Biochemist: How does a binder grip a site where greasy helical side chains sit among positive charges, flanked by polar, highly charged loops? The target is an HTH merR-type domain-containing protein from Candidatus Roizmanbacteria, possibly just one domain of it, and the binder is a nanobody.

The target sequence is: MSDKPKNQPSVSLDNLPDLMTIKEVSHLLRVSPLTIKRWGKKGKLPAIRINSRGDRRYKKEVILRLLGEEKKEE

The starting nanobody is: EVQLQASGGGLVQPGGSLRLSCAASGIILRRNMRSWYRQAPGKQREVVATIWGGGSTDYQDSVEGRFTISRDMAKNTVYLQMNSLKPEDTAVYFCNAIVRRGGISNYWGQGTQVTVSS

Computed backbone of the complex, before any changes:
């Protein structure tokens, strides 16, 4: 039970939809849907509600901004 | 290859404190999303604390007010200060980094055991 999780190789941004489902975000960030909903409730990762059932979508652009970006000096 | 090394676990009494450290090597992770996860025996791994690239933080409800995630950019290290520890916090703790550099990569450190027992 103490084995570390396996690192994930780089995922291309072109392979991500512009509007992601909660499952797609969960896979990308390795967090549960409950965590993603909490981030939405706190205003950190707002969800787009797309129907009267309240189905959620998440903008890829917002997720990328939250992840930050590594900078390298030349 | 990026490597993360978590340390600082141990055995403490209820009400005690521990500070976990997660040092990164192979690349400098100044403004990347970093998280601490934990996994108790027989349970699924769960995120307990996150620090975003911009510096804002998020905590699982069960640890909010007791745990604090922070980072030291000069040392390329992220910390988890755990106060007011409870037996329910007993788990293996893992650190994680999500790195955006052209694509998105996910890196994990080896676990460090935290045991809270009277």
């Amino acid at each position: 039970m103490s084995d570390k999780p396996k690192n994930q190789p780089s995922v291309s941004l072109d392979n991500l939809p512009d509007l992601m489902t909660i499952k797609e975000v969960s896979h990308l960030l390795r967090v549960s849907p409950l965590t993603i909903k909490r981030w939405g409730k706190k205003g950190k990762l707002p969800a787009i509600r797309i129907n009267s059932r309240g189905d959620r979508r998440y903008k890829k652009e917002v997720i990328l901004r939250l992840l930050g970006e590594e900078k390298k000096e030349e | 290859e990026v490597q993360l090394q978590a340390s600082g676990g141990g055995l403490v009494q209820p009400g005690g404190s521990l500070r976990l450290s997660c040092a990164a090597s192979g690349i400098i992770l100044r403004r990347n999303m970093r998280s601490w996860y934990r996994q108790a025996p027989g349970k699924q791994r769960e995120v307990v604390a996150t620090i975003w690239g911009g510096g804002s933080t998020d905590y699982q409800d069960s640890v909010e007010g007791r745990f604090t995630i922070s980072r030291d950019m000069a040392k390329n290290t992220v910390y988890l200060q755990m106060n007011s520890l409870k037996p329910e916090d007993t788990a293996v703790y893992f650190c994680n980094a999500i790195v955006r550099r052209g694509g998105i990569s996910n890196y994990w450190g080896q676990g460090t055991q935290v045991t809270v027992s009277s």

Structural biologist: Every structure and outcome here is a model's prediction, plausible but unverified by measurement. Numbering runs sequentially along each chain, without an antibody scheme.

Initially, binder M33, W52, I98 and I104, from the three CDR loops, cover a hydrophobic surface that includes target W39, L66 and L67. Binder D58 pairs with target R38 and K42, while CDR3 reaches both of the target's terminal loops. Each design is compared with its parent, the best design so far.

Biochemist: What do R101->K and G103->V do in CDR3?

Structural biologist: The design ranks about the same, so neither is kept. Lysine rests against target E70 as arginine did, and valine settles on target S10, which glycine only grazed. Hydrogen bonds elsewhere are both gained and lost.

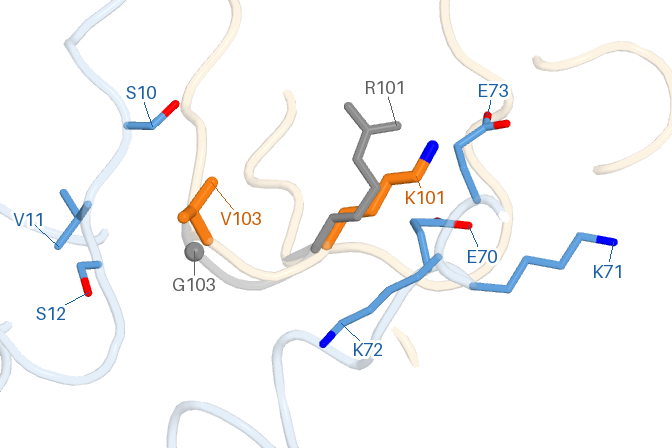
R101->K and G103->V are shown near target S10 and E70, with old side chains gray, new ones orange and target residues blue. Here and below, any dashes link polar atoms that lie close in one sampled model; the text follows the consensus of the predictions, so the two can differ.

Biochemist: What about N32->T, Y59->K, R100->W and R101->K, across all three CDRs?

Structural biologist: Together they rank worse. Tryptophan reaches target L13 and L67 but gives up arginine's hydrogen bonds to the backbones of target L64 and E70. Binder E64 also loses its salt bridge to target K42. The added hydrophobic contact may not repay those losses.

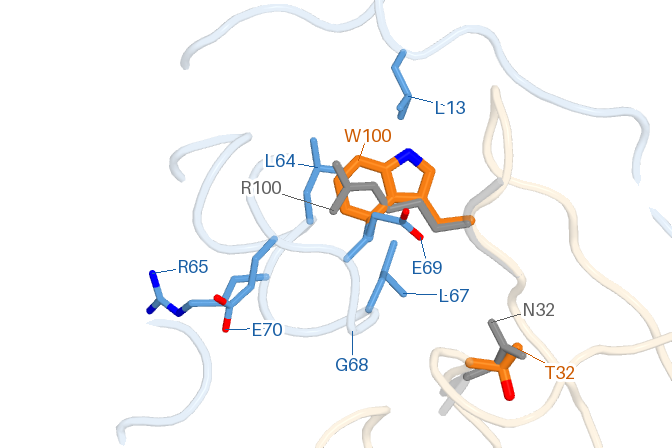
R100->W and N32->T appear with target L13, L64, L67 and E70.

Biochemist: And G103->R alone?

Structural biologist: This ranks better and becomes the parent. Where glycine hardly met the target, arginine lies along target S10, V11 and S12, hydrogen bonding to the side chain and backbone of S10. A long side chain with a polar tip plausibly suits this loop, offering both packing and hydrogen bond donors.

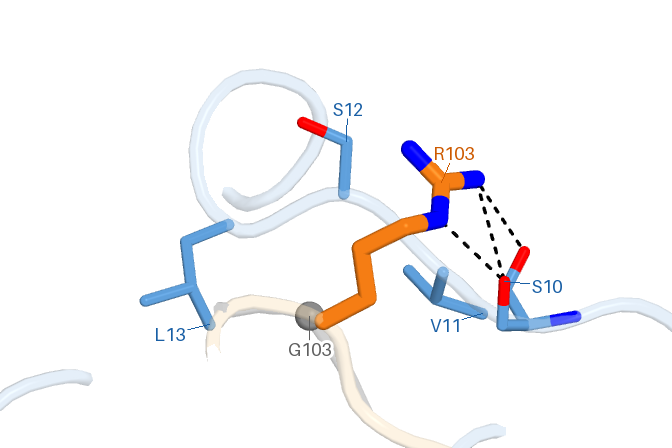
G103->R is shown beside target S10 through L13.

Biochemist: How do N32->A in CDR1 and R100->S in CDR3 fare?

Structural biologist: They rank worse. Alanine retains a hydrogen bond to target E70 only through its backbone. Serine bonds to target E69 but loses arginine's packing and hydrogen bond at target L64, probably because it is too short.

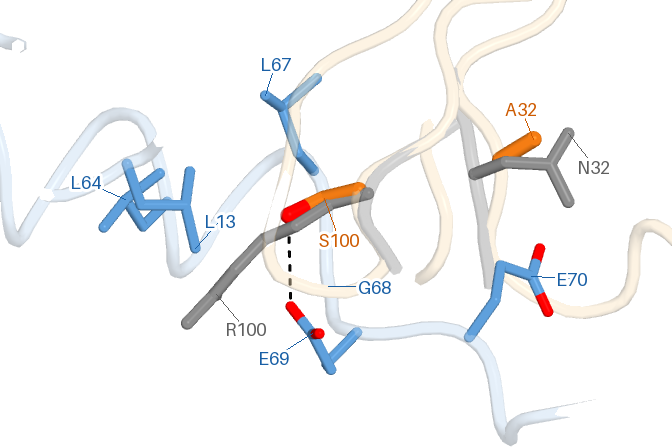
R100->S and N32->A appear near target L64, E69 and E70.

Biochemist: Take T57->D in CDR2, with I98->Q, G102->S and Y107->L in CDR3.

Structural biologist: That design ranks far worse. It cannot be placed reliably on the target, so its contacts are unknown. Binder I98 had packed against target L29 and L67, and a polar amide between leucines could be costly, though any of the changes might contribute.

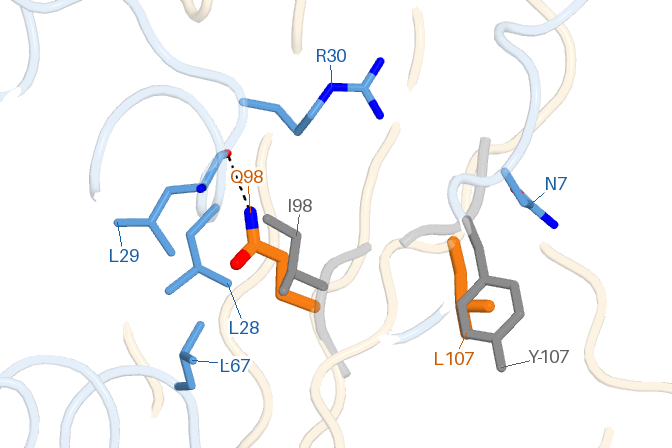
I98->Q and Y107->L are shown with target N7, L29 and L67.

Biochemist: What comes of G54->N and S56->G in CDR2, plus G102->L and I104->V in CDR3?

Structural biologist: The result ranks worse, and the contacts don't explain why. Valine preserves isoleucine's contacts, binder L102 adds a backbone hydrogen bond with target L13, and the CDR2 positions lose only glancing touches.

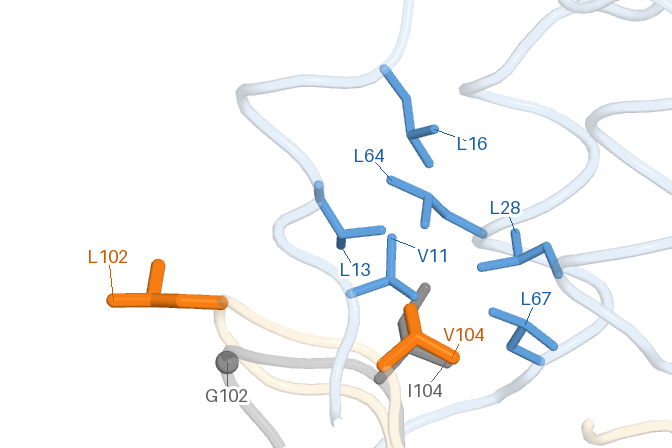
I104->V and G102->L appear with target V11, L13, L28 and L67.

Biochemist: And Y59->A in CDR2 with R103->Q?

Structural biologist: This pair ranks worse. Glutamine still lies against target S10 and V11, but without arginine's hydrogen bonds. Binder position 59 loses its backbone bond to target R38, and binder E64 its salt bridge to target K42. Either change could be responsible.

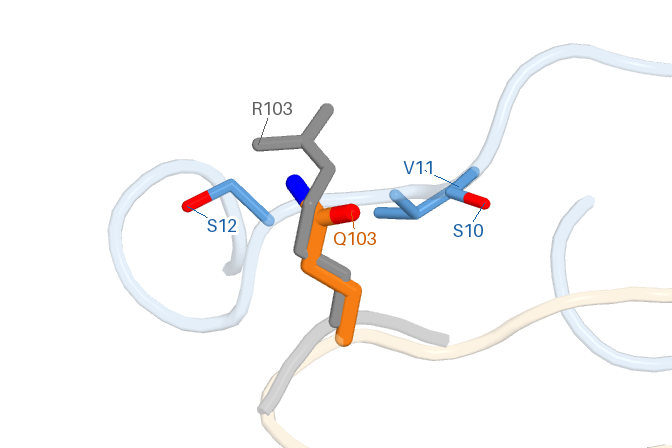
R103->Q is shown beside target S10, V11 and S12.

Biochemist: What does R31->Q do by itself in CDR1?

Structural biologist: It ranks worse. The backbone hydrogen bond from this position to target E70 disappears, leaving only faint contact. Arginine's charge may help hold CDR1 near the acidic target E69 and E70, although no salt bridge is predicted.

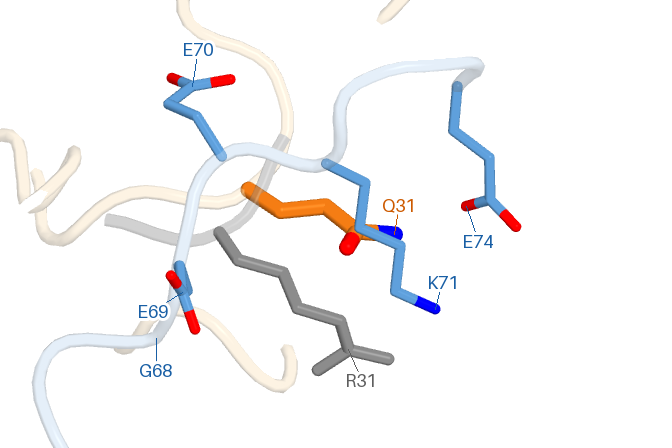
R31->Q appears with target G68 through K71.

Biochemist: And R100->H by itself?

Structural biologist: Histidine ranks worse than the parent's arginine. It keeps packing on target L64 and backbone pairing with target E70, but loses the hydrogen bond to the L64 backbone. Its shorter reach may matter in this setting.

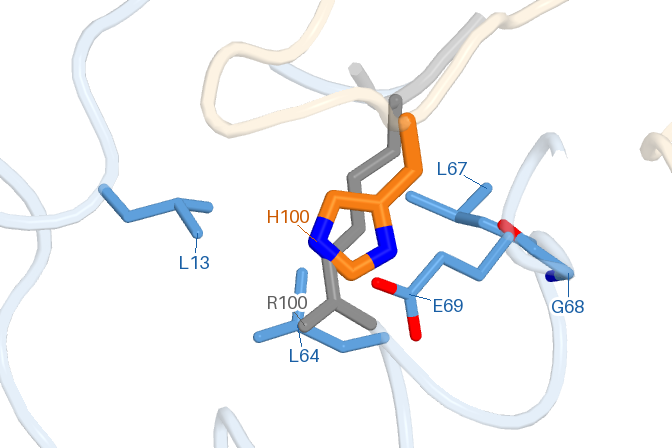
R100->H is shown with target L13, L64 and E69.

Biochemist: Suppose Y59->F comes with I104->K.

Structural biologist: Then the design ranks far worse. Isoleucine nestled among target L13, L28 and L67 and paired its backbone with target V11, whereas lysine makes no lasting contact. Burying a charge among leucines is the likely difficulty, though binder position 59 also loses its bond to target R38.

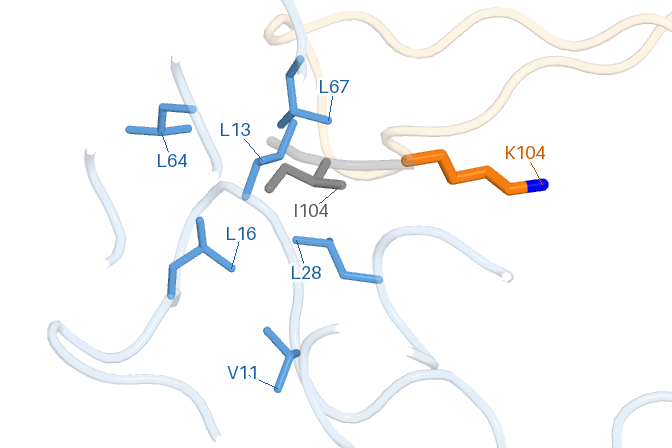
I104->K appears with target V11, L13, L28 and L67.

Biochemist: What about R30->H, R31->Q and M33->W in the binder's CDR1, with R103->Y?

Structural biologist: That combination ranks far worse. Tryptophan extends methionine's packing to target L29 and L66. However, binder positions 30 and 31 lose their backbone bonds to target E70, and tyrosine lacks arginine's bonds to target S10. R31->Q is unfavorable alone, so tryptophan cannot be singled out.

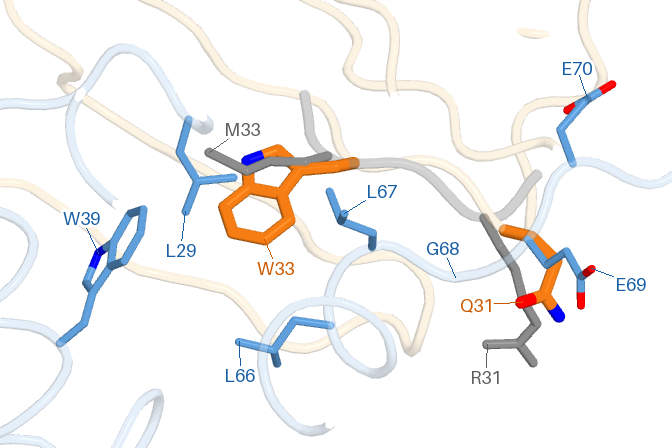
M33->W and R31->Q are shown with target W39, L66, L67 and E70.

Biochemist: How about W52->F and G53->A in CDR2, with R100->E and R103->S?

Structural biologist: They rank level with the parent, which stays. Phenylalanine keeps tryptophan's packing partners, and alanine adds contact with target L67. Glutamate and serine give up the arginines' hydrogen bonds, while new backbone bonds join binder N32 to target L67 and binder G102 to target L13. These may compensate, and evidently neither arginine is indispensable.

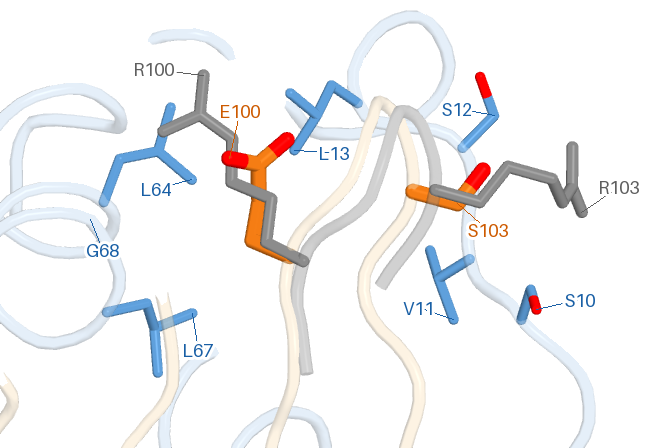
R100->E and R103->S appear with target S10, L13, L64 and L67.

Biochemist: What happens with D58->K in CDR2 and R101->K?

Structural biologist: The design ranks far worse, and the binder shifts position. Aspartate formed salt bridges with target R38 and K42 and a hydrogen bond to target W39, but lysine merely rests on target T35. Binder K101 gains a salt bridge to target E73. Since R101->K appeared earlier in a design that held level, charge reversal beside the basic helix is the likelier cause.

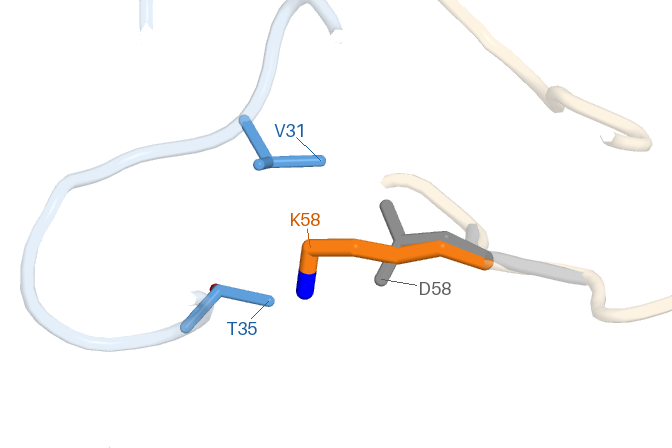
D58->K is shown near target V31 and T35, with the old binder overlaid on the new pose.

Biochemist: And M33->Y alone?

Structural biologist: The ranking is essentially unchanged, so the parent stays. Tyrosine covers target W39 and L67 as methionine did and adds a backbone bond with L67, while binder I104 loses contact with that leucine. There seems to be room for a ring.

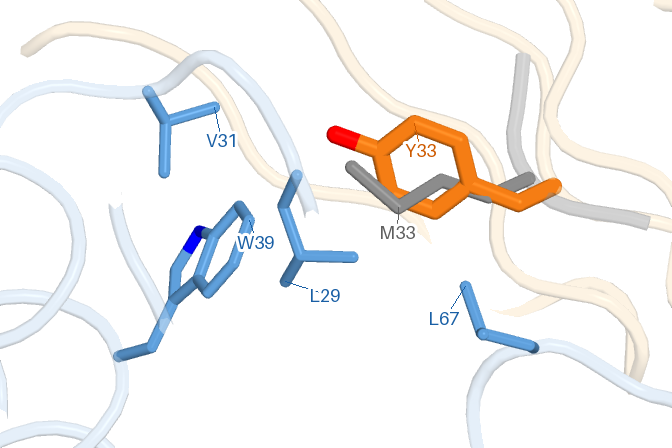
M33->Y appears with target L29, V31, W39 and L67.

Biochemist: What do G54->A and Y59->F do in CDR2?

Structural biologist: They rank about the same and are not kept. Binder position 54 has little contact either way. Phenylalanine maintains the backbone bond to target R38, suggesting that tyrosine's hydroxyl is unnecessary.

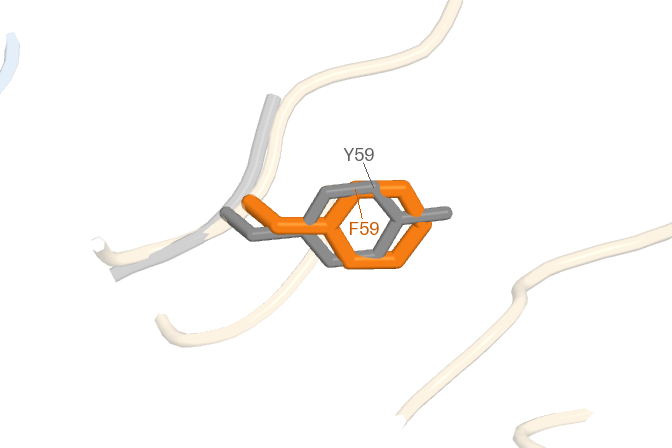
Y59->F is shown with no target residue near enough to draw.

Biochemist: How about the binder's L29->F in CDR1 and N106->E in CDR3?

Structural biologist: The pair ranks worse. Both positions gain contact: phenylalanine with target E69 and E70, glutamate with target Q8 and R30. Yet binder R30, R31 and N32 all lose hydrogen bonds to target E70, so the new arrangement may displace a more useful one.

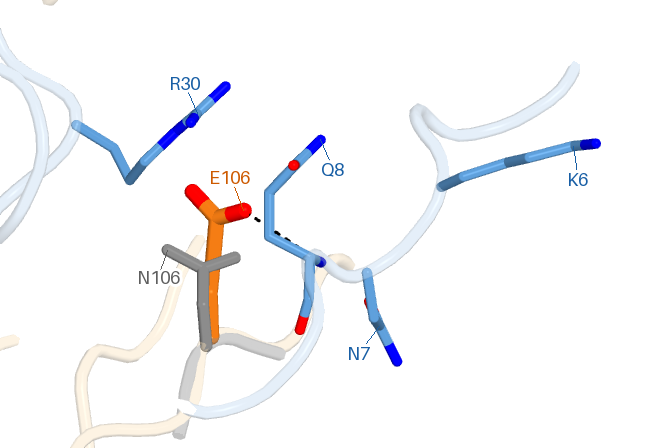
N106->E appears near target N7, Q8 and R30.

Biochemist: What if the binder combines I28->L, M33->Y, R100->H and I104->V?

Structural biologist: It ranks better, and all four changes carry forward. Binder L28 gains a backbone bond to target K71. Histidine packs against target L64, L67 and E70 and bonds to the backbones of target G68 and K71, while binder R31 and N32 switch from target E70 to E69. Tyrosine again pairs its backbone with target L67, and valine keeps target V11, L13 and L28 but lets go of L67.

The target's C-terminal tail thus seems to be held in a new register. R100->H alone ranks worse and M33->Y alone is neutral, so context probably matters, and no single change earns the credit.

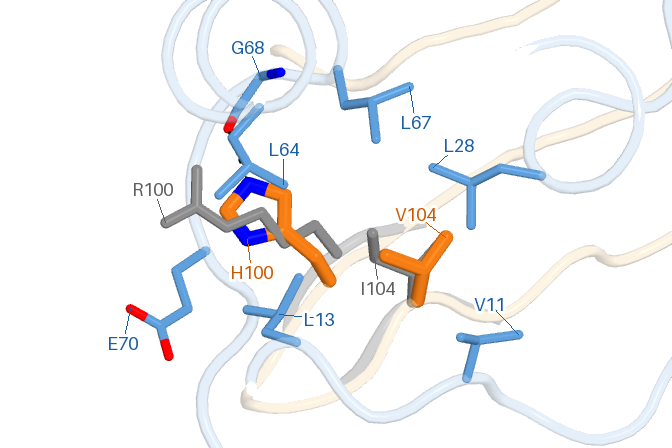
R100->H and I104->V are shown with target V11, L13, L28, L64 and G68.

Biochemist: What follows from R31->E and R101->E?

Structural biologist: These rank far worse than the new parent. Binder position 31 loses its backbone pairing with target E69, and position 101 releases target K71, K72 and E73. Although the tail contains lysines, its glutamates plausibly repel the added negative charges.

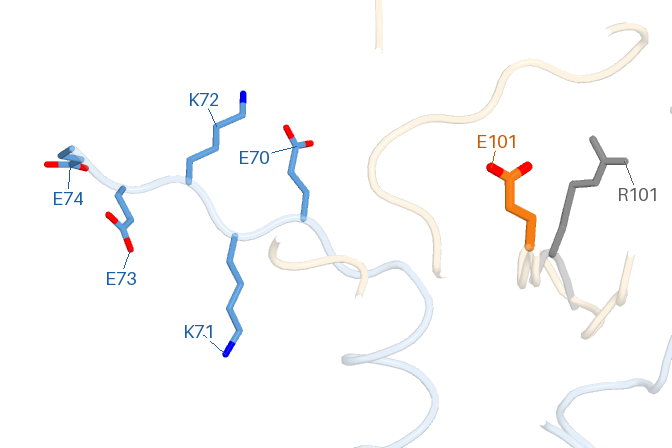
R101->E appears with target E70 through E74.

Biochemist: And W52->F in CDR2 with S105->I in CDR3?

Structural biologist: This design ranks better, and both changes are kept. Phenylalanine meets target W39, K44 and L66 just as tryptophan did, and isoleucine, like serine, only brushes target S10. The contacts leave the gain unexplained.

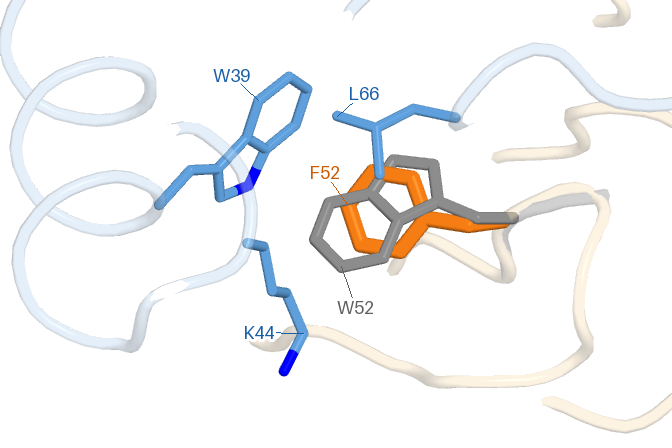
W52->F is shown with target W39, K44 and L66.

Biochemist: Which design is best overall?

Structural biologist: That one, which ranks far better than the start and has a confidently predicted interface. It carries I28->L, M33->Y, W52->F, R100->H, G103->R, I104->V and S105->I.

Its sequence is: EVQLQASGGGLVQPGGSLRLSCAASGILLRRNYRSWYRQAPGKQREVVATIFGGGSTDYQDSVEGRFTISRDMAKNTVYLQMNSLKPEDTAVYFCNAIVHRGRVINYWGQGTQVTVSS

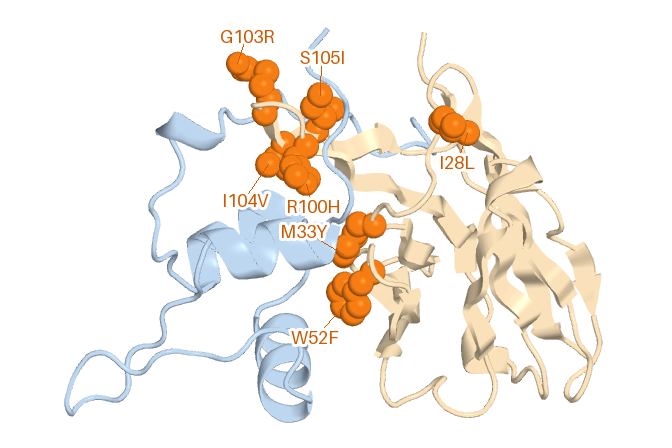
The final complex shows the target in pale blue and the binder in pale orange, with side chains that differ from the start as orange spheres.

Biochemist: So what does this target want from a binder?

Structural biologist: The predictions favor a hydrophobic center with polar contacts around it. Binder position 33 takes methionine or tyrosine and position 52 an aromatic ring, both against target W39. Aliphatic side chains at binder 98 and 104 meet the target's leucines. Acidic binder D58 pairs with target R38 and K42, and binder E64 with K42 as well. Framework residues Y37, V47, F94 and W108 add contact, though none is varied here.

Along the target's terminal loops, the predictions favor backbone hydrogen bonds. Arginine at binder 103 suits target S10 through S12, while binder R31, N32, H100 and R101 hold the C-terminal tail, with histidine favored only in combination.

The changes to avoid, judging mostly from combined designs, are polar or charged side chains at binder 98 and 104, a positive charge at 58, loss of arginine at 31, and acids at 31 and 101 together. Extra packing is also a doubtful bargain when it costs the hydrogen bonds that hold the target's tail.